The target is a bacterial cyclic nucleotide-binding protein. Its site is a largely helical surface toward the C-terminal end, with neighboring loops, and the binder is an 85-residue helical miniprotein.

Target sequence: MIVPERIEQLSKVPLFKGLTPAALDLISRVASEETHALGTKIFQHGDPGDKLYILIEGKVRISREIPGMGEEALAVLGPGAVFGEMALLDEAPRSADARVHERCRLLSVSKDAFEDLLFLHKELAYEVLWNVVRMLVQRLRETNNKLTFLSVSGKFE

Starting binder: HDSDSTRRTLRLLIRLVKFLARILGPEDFDDPEEIARRIVRRARRRGEDPEEALARHVDFYQPLLELLDDVMSVLRDAMRNDRRQ

Here is the predicted structure of the unmutated complex.
Amino acid sequence: MIVPERIEQLSKVPLFKGLTPAALDLISRVASEETHALGTKIFQHGDPGDKLYILIEGKVRISREIPGMGEEALAVLGPGAVFGEMALLDEAPRSADARVHERCRLLSVSKDAFEDLLFLHKELAYEVLWNVVRMLVQRLRETNNKLTFLSVSGKFE
Amino acid sequence: HDSDSTRRTLRLLIRLVKFLARILGPEDFDDPEEIARRIVRRARRRGEDPEEALARHVDFYQPLLELLDDVMSVLRDAMRNDRRQ
Repeated sequence: MIVPERIEQLSKVPLFKGLTPAALDLISRVASEETHALGTKIFQHGDPGDKLYILIEGKVRISREIPGMGEEALAVLGPGAVFGEMALLDEAPRSADARVHERCRLLSVSKDAFEDLLFLHKELAYEVLWNVVRMLVQRLRETNNKLTFLSVSGKFE
Repeated sequence: HDSDSTRRTLRLLIRLVKFLARILGPEDFDDPEEIARRIVRRARRRGEDPEEALARHVDFYQPLLELLDDVMSVLRDAMRNDRRQ
């Protein structure tokens, strides 16, 4: 994959949305390509999050075990999908299993390489931190609005 | 204004943001509906009012939103370096 194609793929990652081409270029230099056969387990629930992934070709099945009900499929991801991106920010374990559903090519960015990059390039670090905080605010407000609606309406499951 | 002060501020911001991301529990595939269901289920098991349990969780989030707004203000000031000497 040539550098402009990597930059285009990276620009679709929510954490990287709105970063300058120069910032995306820096990230592209630490990204890796991976190819995986059908049935390969990319990660499972409880694993430490150490990479984000962008699906270039193939399909990946996201699922989780629900106690007493067995495995529930959450999604089947196709080309262009991003998964595992919060691994770059937090220390939380993976919340689901990710398994190859069709032979796939991935672009991956490791947490360790990404963190090294942030310490080397403060302008990149500021841009990424801005995006992260904005994403956290959006998520928290979305959760807050839903919980408020349920609290007032009394419509629970 | 000092470049050493700027680097110290960046290190603290990175640590704070990572800490907040961990506290907020950013599971890749959880959504607000699942969070609400857990709160309601827990309240019912404890004999608590689900509406009050949801409201308490909302009240917990409000100071975190204020903190995140303050962090955004600090980042915006740091990114506005072309106006400062």

Every structure here is computed, and every statement about binding is inferred from those models rather than measured. Each mutant is built on and compared with the working design, the best so far, and mutations are always in the binder.

The first mutant has asparagine in place of Lys18, arginine in place of Ala21, isoleucine in place of Pro32 and valine in place of Leu75. Predicted binding is greatly reduced, and the complex cannot be modelled reliably. In the starting design, Lys18 and Ala21 on helix 1 meet target Glu115 and Leu136, Pro32 on helix 3 touches target Thr143 and Lys146, and Leu75 on helix 4 lies against target Tyr126, Leu129 and Trp130. Any of these changes could be responsible.

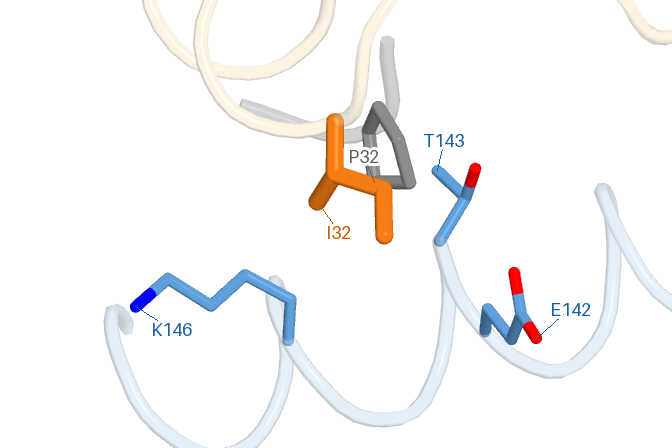
Isoleucine in place of Pro32 near target Glu142, Thr143 and Lys146, with the old side chain gray, the new one orange and the target blue. Here and below, any dashes link polar atoms that lie close in one sampled model; the description keeps to bonds found in a majority of the models.

With lysine in place of Pro50 and alanine in place of Leu68, both on helix 4, predicted binding is essentially unchanged, and the working design stays. Lys50 only grazes target Phe156, where proline sat snugly, and Ala68 gives up most of leucine's contact with target Val133, Leu136 and Val137. The contacts do not explain why this costs so little.

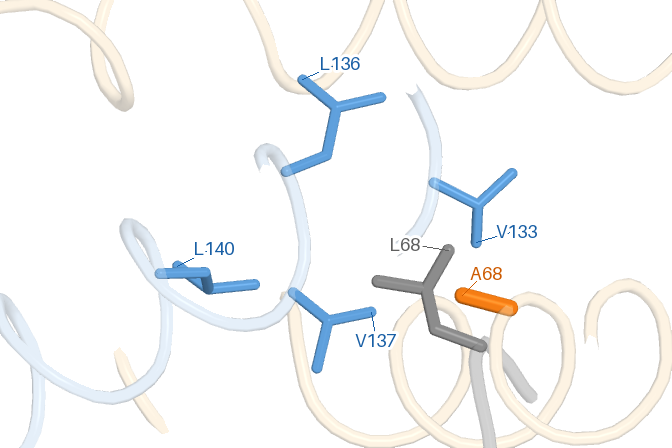
Alanine in place of Leu68, with target Val133, Leu136, Val137 and Leu140.

Glycine in place of Arg22, histidine in place of Phe29, phenylalanine in place of Leu65 and aspartate in place of Leu75 make a much poorer predicted binder, with no trustworthy pose. Burying a carboxylate in the greasy site of Leu75 is a plausible cause, though Leu65, on helix 4 against target Leu140 and Arg141, changes too.

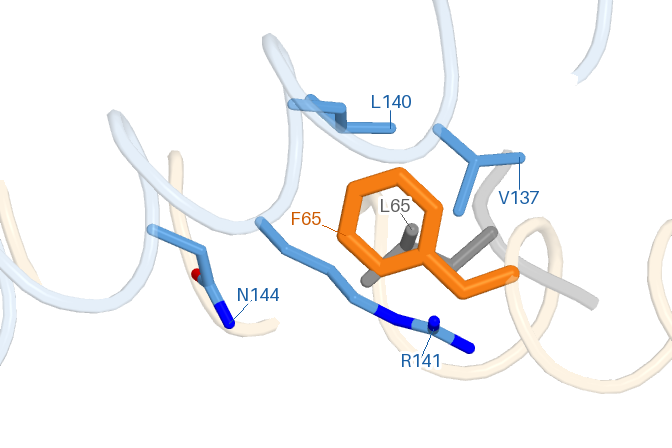
Phenylalanine in place of Leu65, laid onto the earlier design's pose, with target Val137, Leu140, Arg141 and Asn144.

Serine in place of Thr6 with phenylalanine in place of Leu75 is computed to be unfavorable, and the placement is again uncertain. Thr6, early in helix 1, hardly reaches the target, so suspicion falls on position 75. Phenylalanine is still hydrophobic, which suggests that shape also matters beside target Trp130.

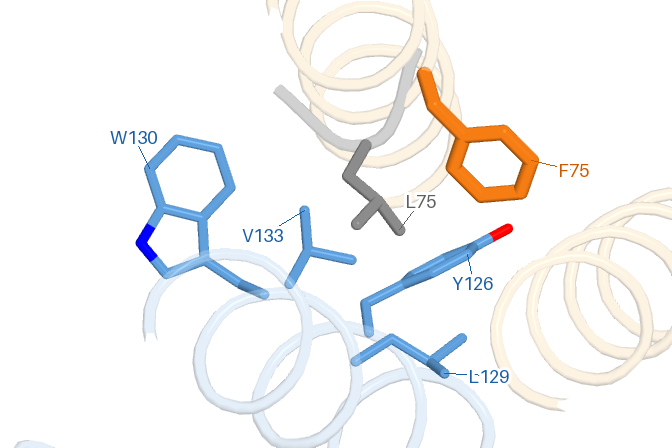
Phenylalanine in place of Leu75, laid onto the earlier design's pose, with target Tyr126, Leu129, Trp130 and Val133.

Phenylalanine in place of Leu13 and leucine in place of Ile39 give a poorer predicted binder. Leu13 on helix 1 only brushes target Leu129, while Ile39 on helix 3 rests on target Leu147. Either swap might disturb the fit, but no dependable model shows how.

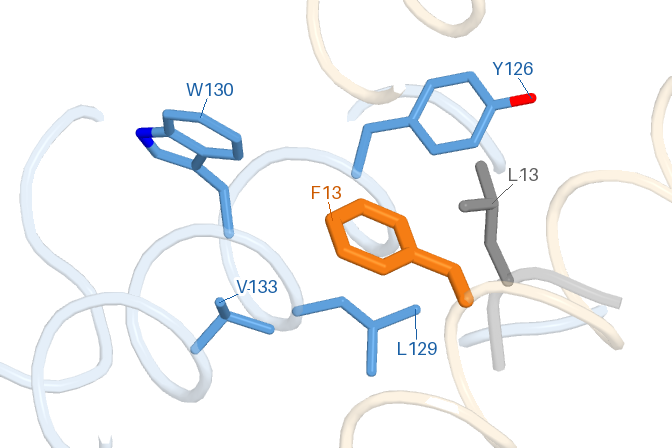
Phenylalanine in place of Leu13, with target Tyr126, Leu129, Trp130 and Val133.

Next come leucine in place of Ile14, asparagine in place of Glu27, tyrosine in place of Leu65 and arginine in place of Leu75. Predicted binding falls sharply, leaving no reliable pose. Glu27 has no regular partner, but Ile14 on helix 1 lies against target Phe119 and Leu129. Leu75 has now been replaced by smaller, larger and charged residues, always in a losing mutant, although never alone.

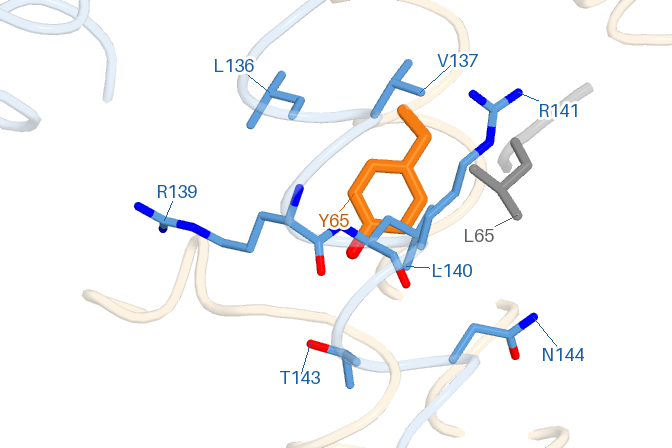
Tyrosine in place of Leu65, laid onto the earlier design's pose, with target residues including Val137, Leu140, Arg141 and Asn144.

Aspartate in place of Glu34, glutamine in place of Arg44, threonine in place of Val58 and leucine in place of Arg76 are computed to be about neutral, and are not kept. The first two, on helix 3, involve little or no target contact. On helix 4, Thr58 is close to valine in shape, keeps target Asn144 and Leu147, and adds Thr148. Leu76 leans on target Trp130 as arginine did.

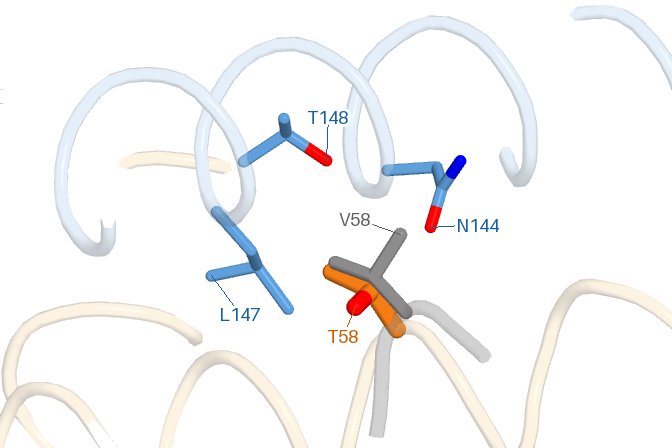
Threonine in place of Val58, with target Asn144, Leu147 and Thr148.

With arginine in place of Glu51 and glutamine in place of Met79, predicted binding is improved, and this becomes the working design. The two sit toward opposite ends of helix 4. Arg51 keeps glutamate's backbone hydrogen bond to target Ser151 and its contact with Phe156. Gln79 stays against target Tyr126, and its amide adds hydrogen bonds to Glu123 and Glu127 that methionine could not make. Nearby, binder Arg76 and Arg83 now form salt bridges with target Glu127 and Glu123, respectively. This polar network is the likelier source of the gain, though neither mutation is tested alone.

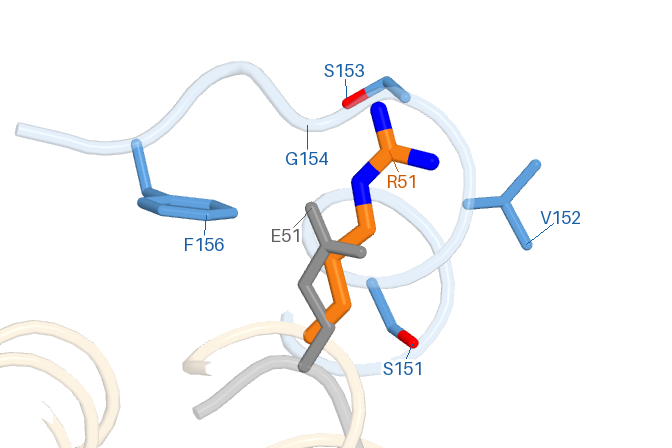
Arginine in place of Glu51, with target Ser151, Val152, Ser153, Gly154 and Phe156.

Aspartate in place of Arg7, arginine in place of Lys18, methionine in place of Ala21 and tyrosine in place of Asp82 make a better predicted binder, and all are carried forward. On helix 1, Arg7 scarcely met the target, whereas Asp7 pairs with target Lys122. Arg18 retains lysine's salt bridge to target Glu115, adds one to Glu91 and hydrogen-bonds to the Leu89 backbone, despite the like charge of Lys111 nearby. Ala21 was touching target Asp90, and the longer methionine also reaches Met86, Leu89 and Val132. On helix 4, Tyr82 trades a hydrogen bond to target Tyr126 for broader contact across Lys122, Glu123 and Tyr126. The credit cannot be divided among them.

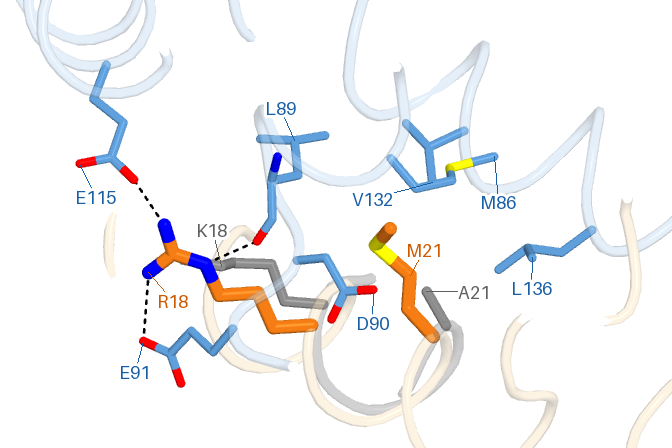
Arginine in place of Lys18 and methionine in place of Ala21, with target residues including Met86, Leu89, Glu91, Glu115 and Val132.

Glutamine in place of Arg18 and threonine in place of Pro26 leave predicted binding about the same, so neither is adopted. Gln18 loses the salt bridges but hydrogen-bonds to target Glu91 and the Leu89 backbone, suggesting that a long neutral donor can serve here. On helix 2, Thr26 gives up proline's contact with target Ser95 and just skims Asp90.

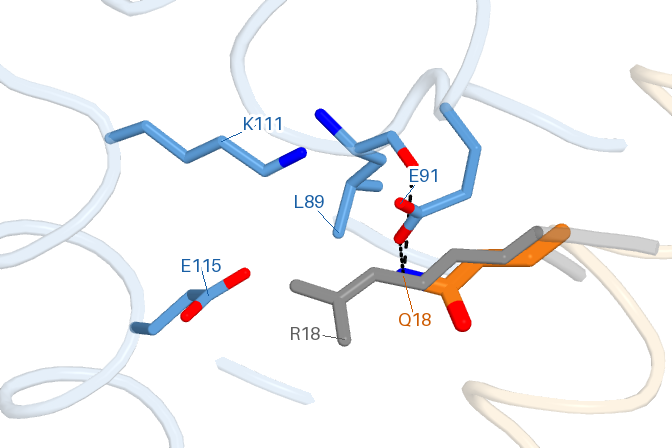
Glutamine in place of Arg18, with target Leu89, Glu91, Lys111 and Glu115.

Valine in place of Leu65 with tyrosine in place of Met72 is computed to be strongly unfavorable. Leu65 spanned target Val137, Leu140, Arg141 and Asn144, but the shorter valine reaches only Leu140. Further along helix 4, Tyr72 keeps target Trp130 and Arg134 but loses Val133 and Val137, perhaps because a rigid ring cannot follow the surface as methionine does. Both changes thin the hydrophobic center of the interface.

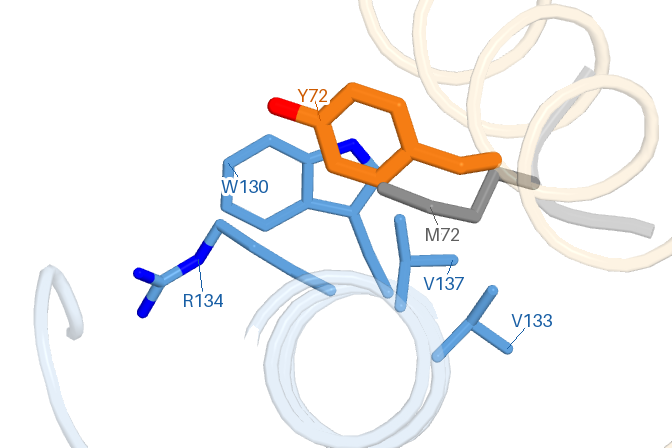
Tyrosine in place of Met72, with target Trp130, Val133, Arg134 and Val137.

Leucine in place of Ile14, lysine in place of Arg18, arginine in place of Leu24 and glycine in place of Met72 yield a far poorer predicted binder. Leu14 loses target Phe119, and Lys18 holds none of arginine's partners. Arg24, at the end of helix 1, gives up target Leu140 and brings a positive charge near Arg139. Gly72 removes nearly all of methionine's packing and probably weakens helix 4 too.

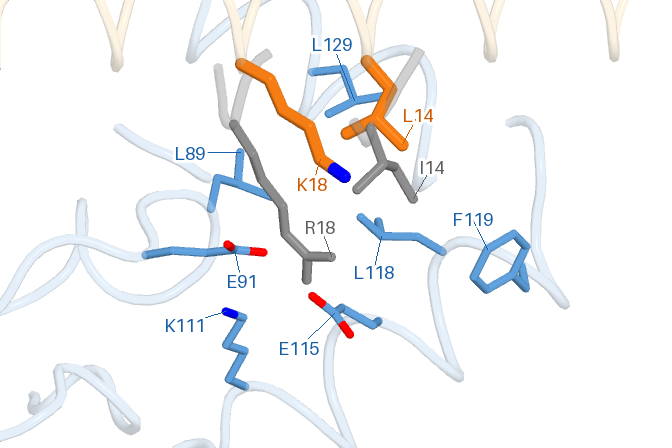
Lysine in place of Arg18 and leucine in place of Ile14, with target residues including Leu89, Glu91, Glu115, Phe119 and Leu129.

Histidine in place of Thr6 with arginine in place of Gly25 is computed to be favorable, and the pair enters the working design. The direct contacts say little about why, since His6 touches target Lys122 as threonine did and neither residue at loop position 25 has a lasting partner. Binder Pro26, however, leaves target Ser95 to rest against Leu136 and make a backbone hydrogen bond with Arg139. Replacing the flexible glycine may have reshaped the loop.

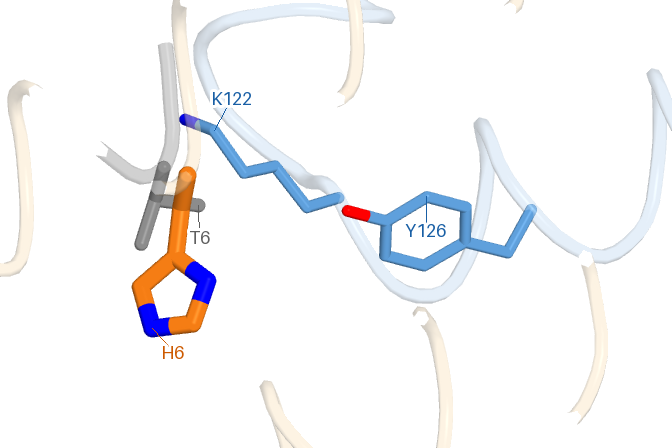
Histidine in place of Thr6, with target Lys122 and Tyr126.

With alanine in place of Leu10, methionine in place of Val58, isoleucine in place of Leu68 and alanine in place of Val71, predicted binding is severely reduced and the pose becomes unreliable. Leu10 on helix 1 filled a patch formed by target Leu118, Phe119, Lys122 and Ala125, which alanine is probably too small to cover. The other mutations alter helix 4 where it meets target Val133 and Leu147, so the blame may be shared.

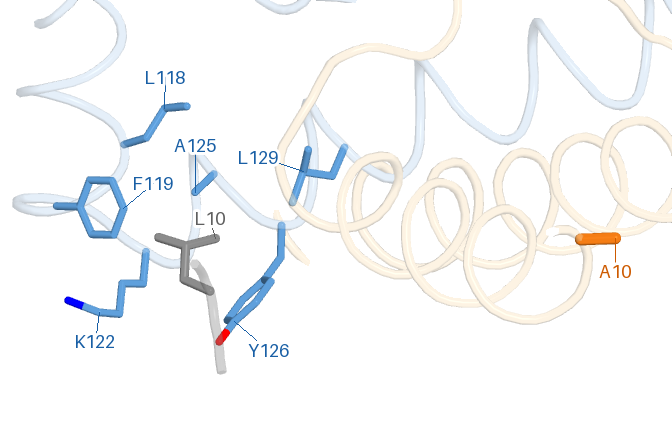
Alanine in place of Leu10, laid onto the earlier design's pose, with target residues including Leu118, Phe119, Lys122 and Ala125.

Methionine in place of Glu27, leucine in place of Val40, tyrosine in place of Leu65 and lysine in place of Arg76 produce a poorer predicted binder. Met27 removes a negative charge near target Asp90, and Leu40 keeps valine's contact with Phe156. Tyr65 gains hydrogen bonds to the target backbone at Leu140 and Arg141 but loses Val137. Lys76 drops the salt bridge to target Glu127, and binder Pro26 loses its hold on Leu136 and Arg139. The new bonds apparently do not repay these losses.

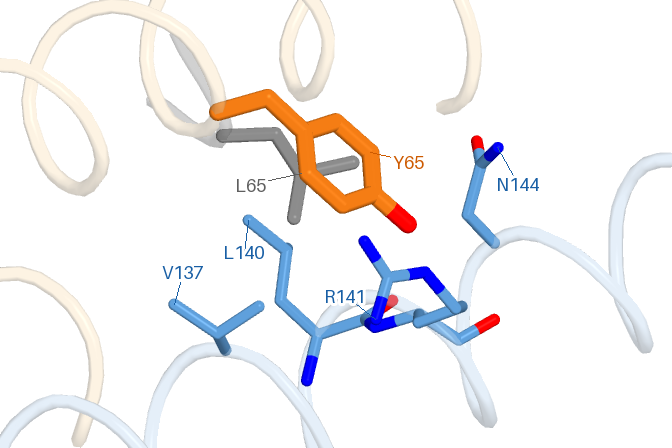
Tyrosine in place of Leu65, with target Val137, Leu140, Arg141 and Asn144.

Lysine in place of Arg11 and serine in place of Met21, both on helix 1, reduce predicted binding. Lys11 lies against target Phe119 as arginine did, while Ser21 is too short to do more than brush the patch around target Met86 and Val132 that methionine filled. That lost packing is the likelier cause.

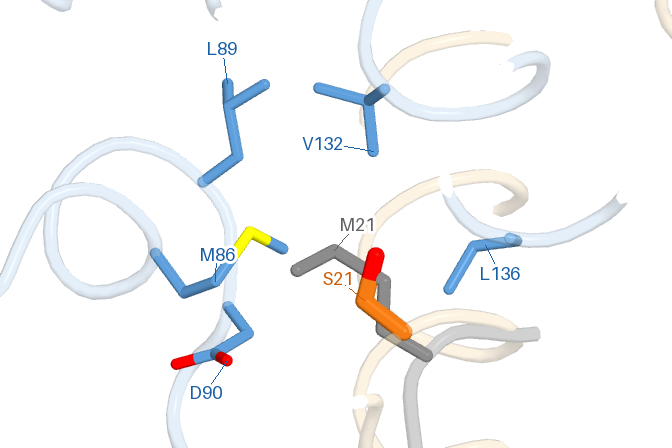
Serine in place of Met21, with target Met86, Leu89, Asp90, Val132 and Leu136.

Valine in place of Leu10, alanine in place of Pro26, histidine in place of Leu54 and isoleucine in place of Arg76 are computed to be unfavorable together. Val10 picks up target Tyr126 but no longer reaches Leu118, and Ala26 loses proline's contacts with Met135, Leu136 and Arg139. The more polar His54, on helix 4, keeps target Leu147 and Ser151 but releases Leu150 and Phe156. Ile76 still meets target Trp130 but cannot pair with Glu127.

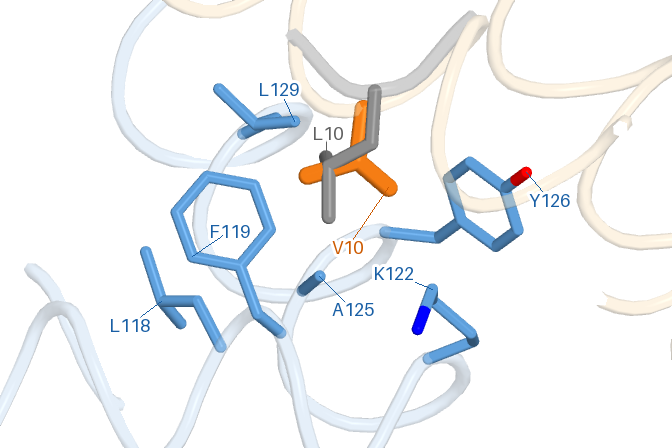
Valine in place of Leu10, with target Leu118, Phe119, Lys122, Ala125, Tyr126 and Leu129.

Proline in place of Asp7, valine in place of Ala55, alanine in place of Val71 and glutamate in place of Arg76 lower predicted binding greatly. Position 55 remains marginal, but Pro7 loses the salt bridge to target Lys122, Ala71 loses Val133, and Glu76 has the wrong charge for Glu127. Binder Leu10, Arg11 and Ile14 all come away from target Phe119, possibly because proline distorts helix 1.

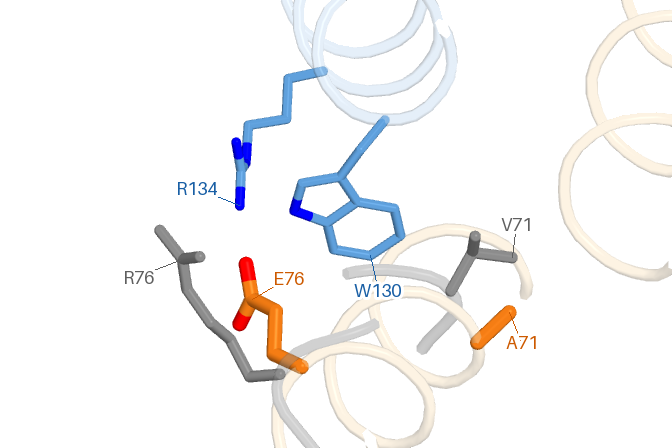
Glutamate in place of Arg76 and alanine in place of Val71, with the old binder laid onto the new pose and target Trp130 and Arg134 drawn.

The best design overall is the one that gained His6 and Arg25, which also carries Asp7, Arg18, Met21, Arg51, Gln79 and Tyr82. It is a far better predicted binder than the start, and its interface is modelled with confidence.

Final binder: HDSDSHDRTLRLLIRLVRFLMRILRPEDFDDPEEIARRIVRRARRRGEDPREALARHVDFYQPLLELLDDVMSVLRDAQRNYRRQ

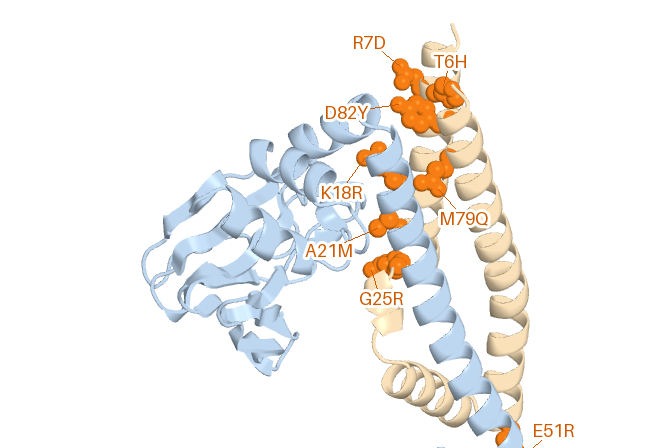
The whole final complex, with the target pale blue, the binder pale orange and side chains that differ from the start as orange spheres.

For this target, the predictions favor well-fitted hydrophobic side chains along helices 1 and 4. Binder Leu10 and Ile14 cover target Phe119, Met21 reaches Met86 and Val132, and Leu54, Leu65, Met72 and Leu75 follow the target from Leu150 back to Trp130. Mutants that shrink these residues or make them aromatic or charged all fare worse in the models, though no mutation is tested singly. Positions 50 and 68 appear more forgiving.

Around that core, the predictions favor complementary polar groups: an acid at binder position 7 for target Lys122, arginine or glutamine at 18 for Glu91 and the Leu89 backbone, and glutamine at 79 for Glu123. Arg76 seems worth keeping once it pairs with target Glu127, as does Pro26 once it sits against Leu136. The things to avoid are like charges facing each other, proline within helix 1, and new hydrogen bonds bought at the expense of hydrophobic packing.